Tuning a minibinder against an SRPBCC domain-containing protein

The starting design is a 63-residue minibinder that rests two helices and an aromatic loop against an SRPBCC domain-containing protein from the Terrabacteria group.

Target sequence: MKDWREFRLRVFVDRSQEAVFSAWVRSGELERWFLTKAEYYDKEGKPLDPAESAVRGCTYRWEWVEGTIEKGSILTSDGFGSLAFSFGDGCTVALTLARLDGRTAIELLQSHVMTDVDRRERFYVDCLQGWTFYLANLKSVLEGGLDLREKEPVGAHLVNV

Starting binder: KKKFSFFYSFFNFRFLRKLAENFGDESHRKELVKKYDDIEENIDDPYEAAEKFSEEIQKVINR

Here is the predicted structure of the unmutated complex.
Amino acid sequence: MKDWREFRLRVFVDRSQEAVFSAWVRSGELERWFLTKAEYYDKEGKPLDPAESAVRGCTYRWEWVEGTIEKGSILTSDGFGSLAFSFGDGCTVALTLARLDGRTAIELLQSHVMTDVDRRERFYVDCLQGWTFYLANLKSVLEGGLDLREKEPVGAHLVNV
Amino acid sequence: KKKFSFFYSFFNFRFLRKLAENFGDESHRKELVKKYDDIEENIDDPYEAAEKFSEEIQKVINR
Repeated sequence: MKDWREFRLRVFVDRSQEAVFSAWVRSGELERWFLTKAEYYDKEGKPLDPAESAVRGCTYRWEWVEGTIEKGSILTSDGFGSLAFSFGDGCTVALTLARLDGRTAIELLQSHVMTDVDRRERFYVDCLQGWTFYLANLKSVLEGGLDLREKEPVGAHLVNV
Repeated sequence: KKKFSFFYSFFNFRFLRKLAENFGDESHRKELVKKYDDIEENIDDPYEAAEKFSEEIQKVINR
């Protein structure tokens, strides 16, 4: 807990492990809950079809509604329950899926968070909050609920209601 | 600007309302708003505040 170089999140989704895993490795799925534009490329740099699953050695270009672009690589994948990718400036995100009582548990671990003040705050504080939001949205969308994202960018700070 | 980031901008009253609507009920919504306000008023360390927000959100969605 006091190790600011990594953090963990856990979410349960009432859908199959296959559906949950596909939501991460298919660019068409990522656009449903996470991104405005998602692209995966094979090891030769050729774009995958939106329904095609990314594997180890594939690279990605991820774009959020605010115009932020992240590029990285799929570092490991077993194709069904374990996935890791590079993220941000030197971080690794690892996902572990498991079946538990008819639901799929997702554990997300972001590690190798930088120690300098500015990057650590961005890659610990911002990412922890962002992953918390997007994992909630993943659960909502896959379970047939609301898309928690706004069509338009939301302000930088919460407004008291 | 460090305060405005894509991840930060989603922790707002609209998010909390939609979260409670989708995963909880009116009592959960009121409780979550109170906990958010309490965290913002009483925790100065942004690392601790972020962890506390995440823990509270996880409780709601993992019921």

All structures and mutation effects here are computed, not measured. The binder's third helix follows the target helix bearing V125, L128 and T132, then hydrogen-bonds to a target strand at R10 and F12. Its first helix lies against target F133 and L148, and its loop residues F6 and F7 reach target W64, F87 and Y134. Each trial mutates the template, the best binder so far.

Is the Y8I/F11L/R17T/I57L variant expected to keep, gain or lose binding? Prediction: likely to lose binding. In the binder's loop, Y8 lies against target D126 and Q129, and F11 against Q129; I8 only grazes Q129, and L11 makes no lasting contact. Binder position 17 stays off the interface and 57 stays on target T132. The lost aromatic packing may be responsible, though no mutation is tested alone.

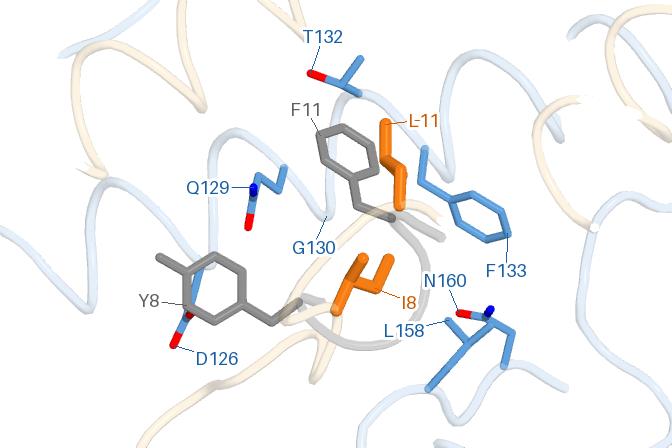
Y8I/F11L near target D126 and Q129, with old side chains gray, new ones orange and target residues blue. In every panel, a dashed line is a polar contact in that particular model; the text follows the consensus of the predictions, so the two can differ.

What is the expected affinity change for K18Y/A50I? Prediction: an increase, making this the template. In the first helix, K18 hydrogen-bonds to the target backbone at D147 and R149; Y18 bonds instead to that of K151 and E152, lying against both and P153. The binder shifts, bringing its L19 onto target F133 and A136. In the third helix, I50 keeps alanine's partners, target V125 and Q129.

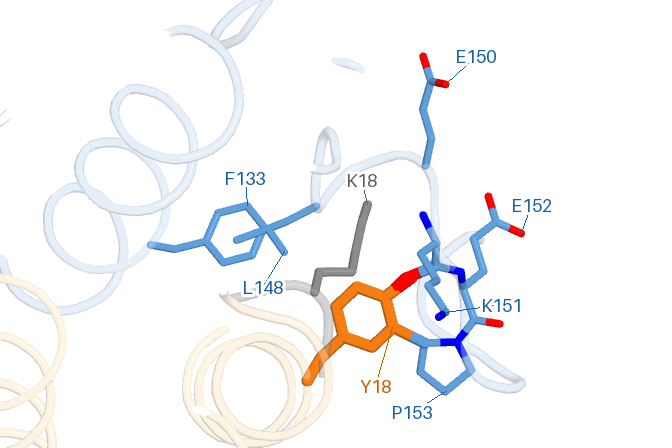
K18Y near target K151, E152 and P153, with the old binder laid onto the new pose.

Does Y18K make this a weaker binder? Prediction: yes, weaker, so Y18 stays. Lysine bonds to the target backbone around L148, and binder L19 leaves target F133 and A136. Because I50 remains, this reversal isolates a benefit of tyrosine, which may favor a pose that buries more nonpolar surface.

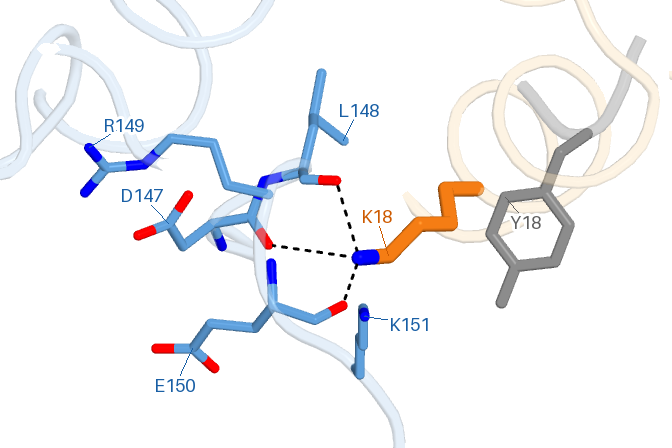
Y18K near target D147, L148 and E150, with the old binder laid onto the new pose.

Is the interaction likely to be reinforced by F23Y? Prediction: yes, likely reinforced, and Y23 joins the template. Just beyond the first helix, F23 touches target A136, K139 and S140, while Y23 keeps only A136. As the pose adjusts, binder Y18 trades several target loop contacts for F133, and binder I61 reaches target K139. The new hydroxyl shows no bond to the target, so the benefit may come from this repositioning.

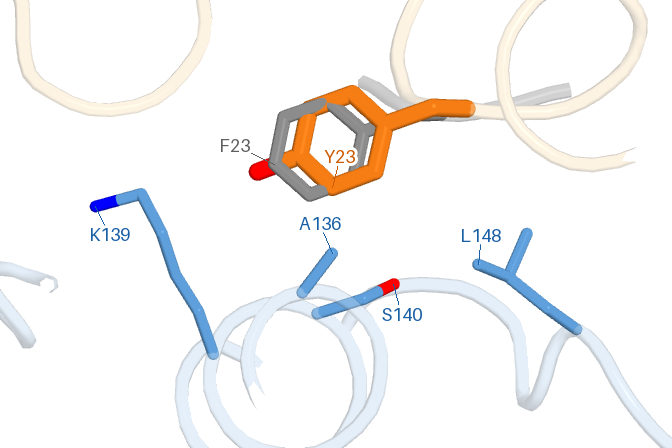
F23Y beside target A136, K139 and S140.

Is the effect of F11D/N12G/P46E/V60I on affinity positive, negative, or null? Prediction: positive, and all four are carried forward. Before and after, binder position 12 merely brushes target Q129 and the other three make no lasting contact, so direct contacts do not explain the gain. Elsewhere, binder Y18 regains its bond to the target K151 backbone. A more polar, flexible loop or a steadier third helix might contribute.

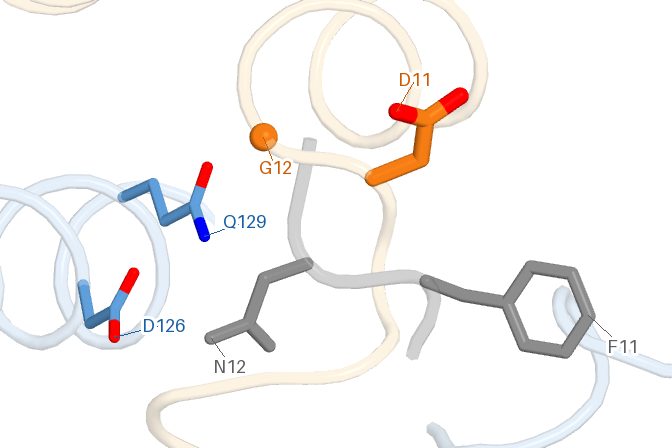
F11D/N12G near target D126 and Q129.

Should we expect K3H/F6K/F15W/Q58N to keep, gain or lose binding? Prediction: likely to lose binding. By now binder F6 fills a target pocket lined by F34, W64, F87, W131 and Y134, whereas K6 touches only target T68. The shorter N58 loses glutamine's bond to the target R10 backbone. Binder H3 gains a bond to target E70 and binder W15 reaches target Y134, apparently without compensating. The loss cannot be assigned to one mutation.

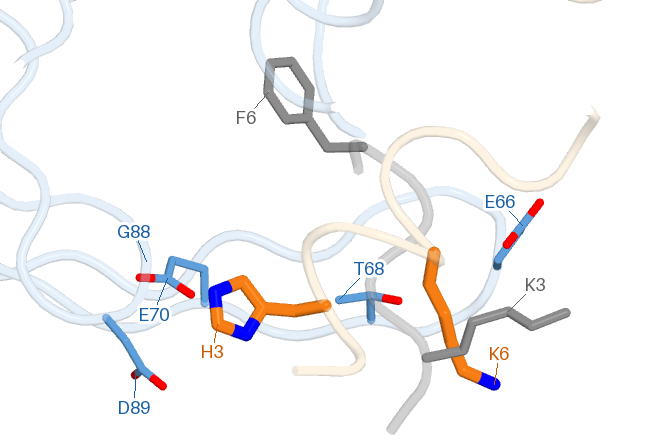
F6K/K3H near target T68, E70 and G88, with the old binder laid onto the new pose.

What affinity change is expected for F6V? Prediction: none to speak of, and the template keeps F6. Valine retains only W64 of the target pocket, but binder F7 picks up target W131. The neighboring ring may be covering for the missing one.

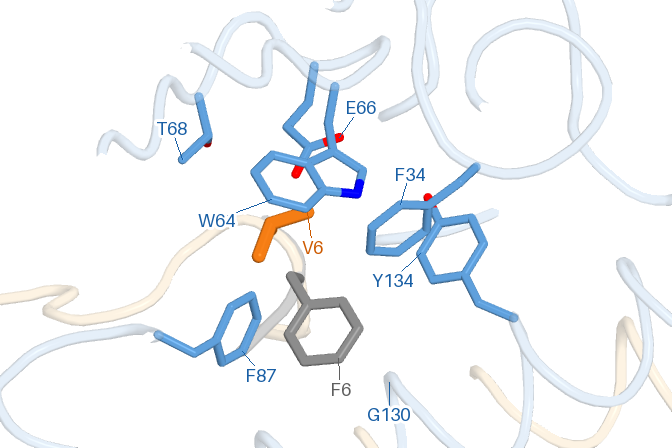
F6V among target F34, W64, F87 and Y134.

Does F7Y weaken binding? Prediction: no, binding is about unchanged, and F7 stays. Phenylalanine rests on target F87, F123 and C127. Tyrosine gives up C127, adds target T68 and hydrogen-bonds to target E70, which looks like an even trade of nonpolar for polar contact.

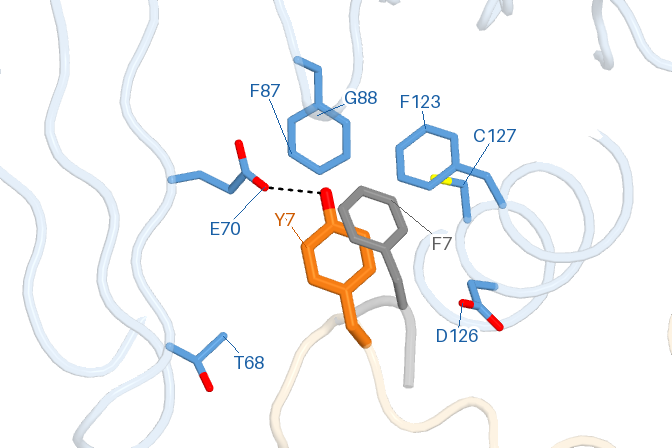
F7Y beside target T68, E70, F87 and F123.

Is L19K likely to reinforce the interaction? Prediction: no, likely undermined, and severely. In the first helix, L19 covers target F133 and A136. Lysine keeps F133 but leaves A136 and bonds to the target L148 backbone; the pose shifts, and binder Y18 loses both its backbone partners. A charge on this nonpolar patch probably costs much more than one hydrogen bond repays.

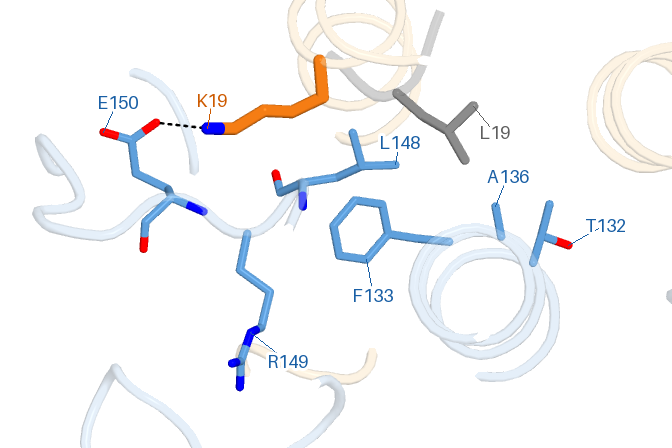
L19K near target F133, A136 and L148.

Is the effect of F6M on affinity positive, negative, or null? Prediction: null, so the template stands. Methionine loses target W64, F87 and C127 but keeps F34, G130, W131 and Y134, and its backbone bonds to target Q129. A flexible nonpolar chain seems an adequate substitute for the ring.

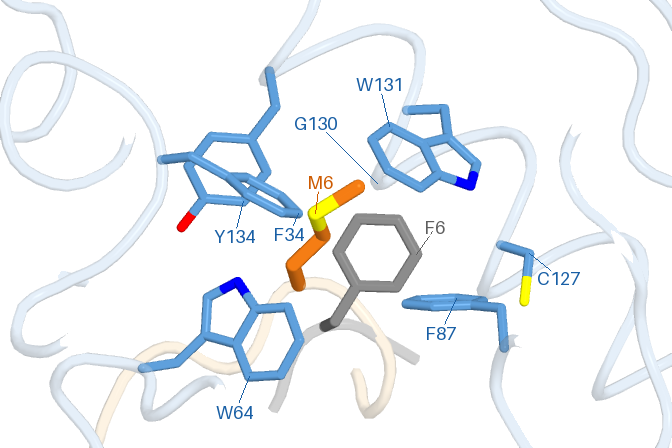
F6M among target F34, G130, W131 and Y134.

Would F7V be expected to keep, gain or lose binding? Prediction: likely to keep it, leaving the template as it is. Valine touches only target T68 in place of F87, F123 and C127. Those ring contacts appear dispensable, at least while binder F6 is present.

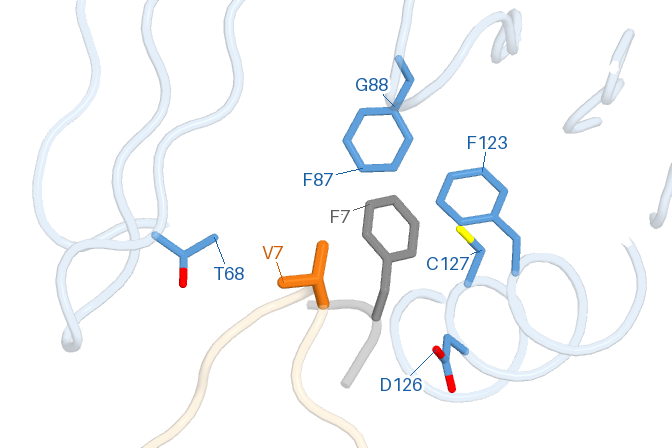
F7V near target T68, F87, F123 and C127.

What is the expected affinity change for Y8M/S9N/F10W/I57A? Prediction: a large decrease. In the template, loop positions 8 to 10 hardly meet the target, while I57 rests on target T132. The variant cannot be placed reliably, so there are no new contacts to interpret. An altered loop shape or lost support from the third helix are both possible causes.

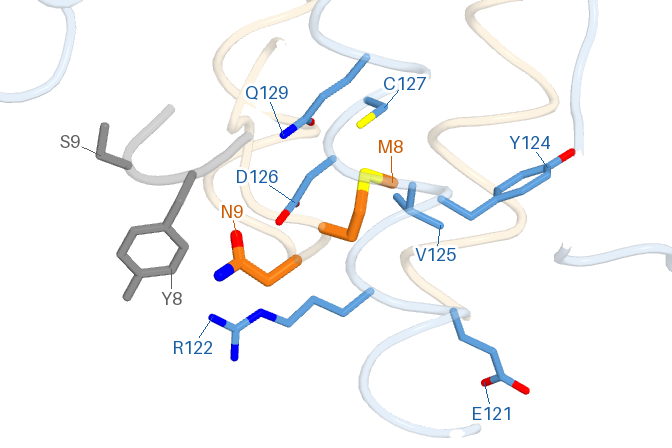
Y8M/S9N near target V125, D126 and Q129, with the variant laid onto the earlier design's pose.

Does F15V make the binder weaker? Prediction: no, binding is much the same, and F15 is retained. Both side chains reach target F133 from the first helix, suggesting that a smaller nonpolar group suffices here.

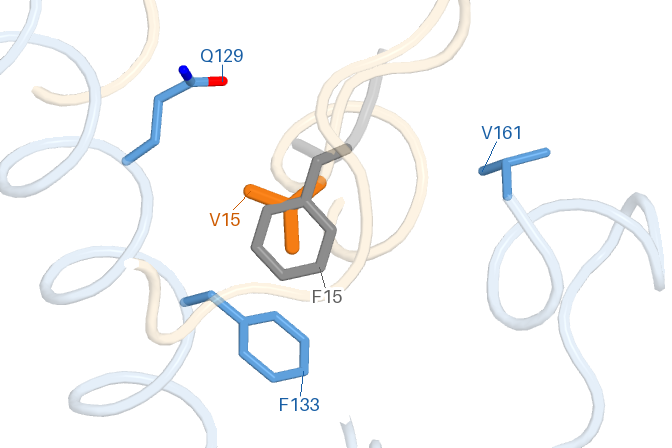
F15V beside target Q129, F133 and V161.

Is the interaction likely to be reinforced by F6S? Prediction: no, likely left as is, and the template is unchanged. Serine gives up the pocket and only skims target W64 and T68. The pose shifts, however, bringing binder F7 onto target F34 and W131, and binder Y8 onto target F87. Again, neighboring rings seem to fill in.

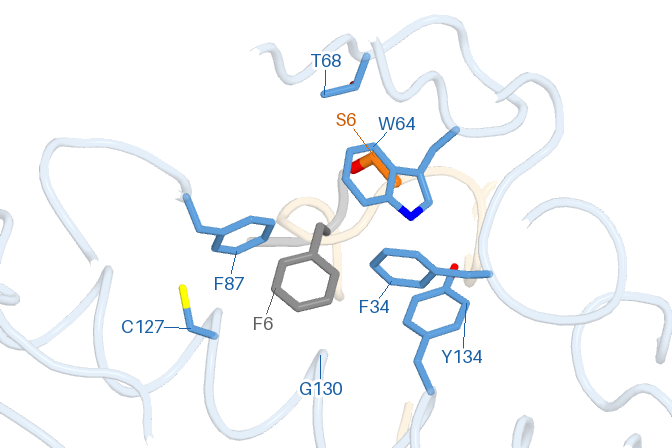
F6S near target F34, W64, T68 and F87.

Is the effect of N62F on affinity positive, negative, or null? Prediction: strongly negative. At the end of the third helix, N62 hydrogen-bonds to the target backbone at R10 and F12. Phenylalanine finds new packing on target T132, L135 and A136, but only its main chain can bond to F12. Binder Q58 also loses its bond to target R10, and binder I61 leaves target A136 and K139. The strand edge apparently needs a polar partner more than extra bulk.

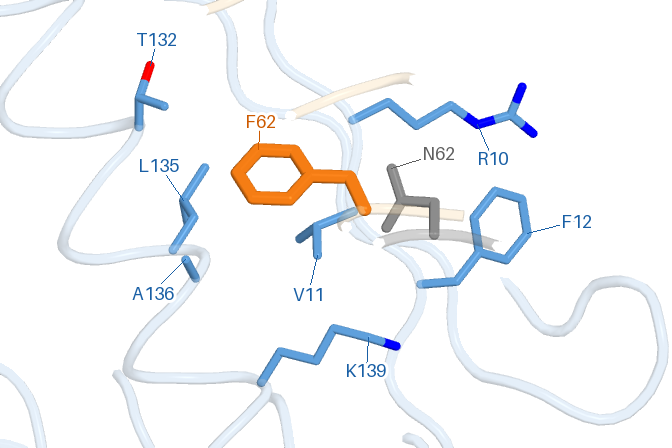
N62F among target R10, V11, F12, L135 and A136.

Is S54N expected to keep, gain or lose binding? Prediction: likely to lose binding. In the third helix, both residues touch target L128 and hydrogen-bond to T132, but asparagine no longer nestles against T132. Binder Y23 and I61 also lose target S140 and K139, respectively. The larger side chain may fit poorly between the helices.

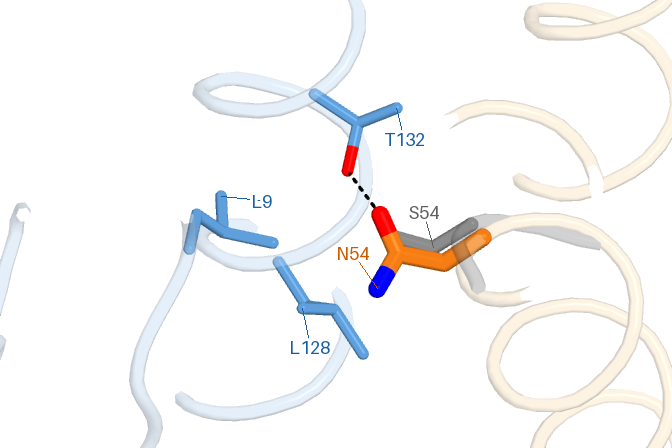
S54N beside target L9, L128 and T132.

The best design carries F11D/N12G/K18Y/F23Y/P46E/A50I/V60I. It has a confidently modelled interface and is predicted to bind far better than the start.

Final binder: KKKFSFFYSFDGFRFLRYLAENYGDESHRKELVKKYDDIEENIDDEYEAIEKFSEEIQKIINR

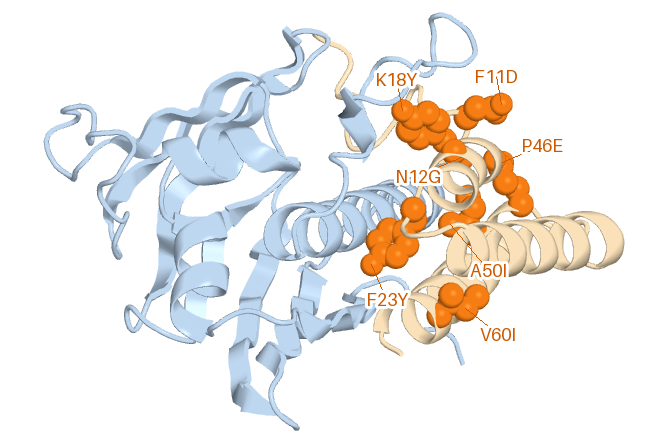
The final complex, with the target pale blue, the binder pale orange and side chains that differ from the start as orange spheres.

The predictions favor a third helix with compact polar side chains at two points: serine at 54 against target T132, and asparagine at 62 against the target strand backbone. Binder Y47, I50, E51, I57, Q58 and I61 complete that face, though none is tested alone. In and just beyond the first helix, they favor tyrosines at 18 and 23 and a nonpolar leucine at 19, together covering target F133 and A136.

Binder positions 6 and 7 occupy the target's aromatic pocket yet tolerate each single replacement tried, perhaps because another ring remains nearby, and position 15 accepts a smaller nonpolar residue. The predictions argue against lysine at 18 or 19, a bulky ring at 62 and the larger asparagine at 54. Both combinations that replace binder Y8 and I57 also fare worse, so changing those together calls for caution.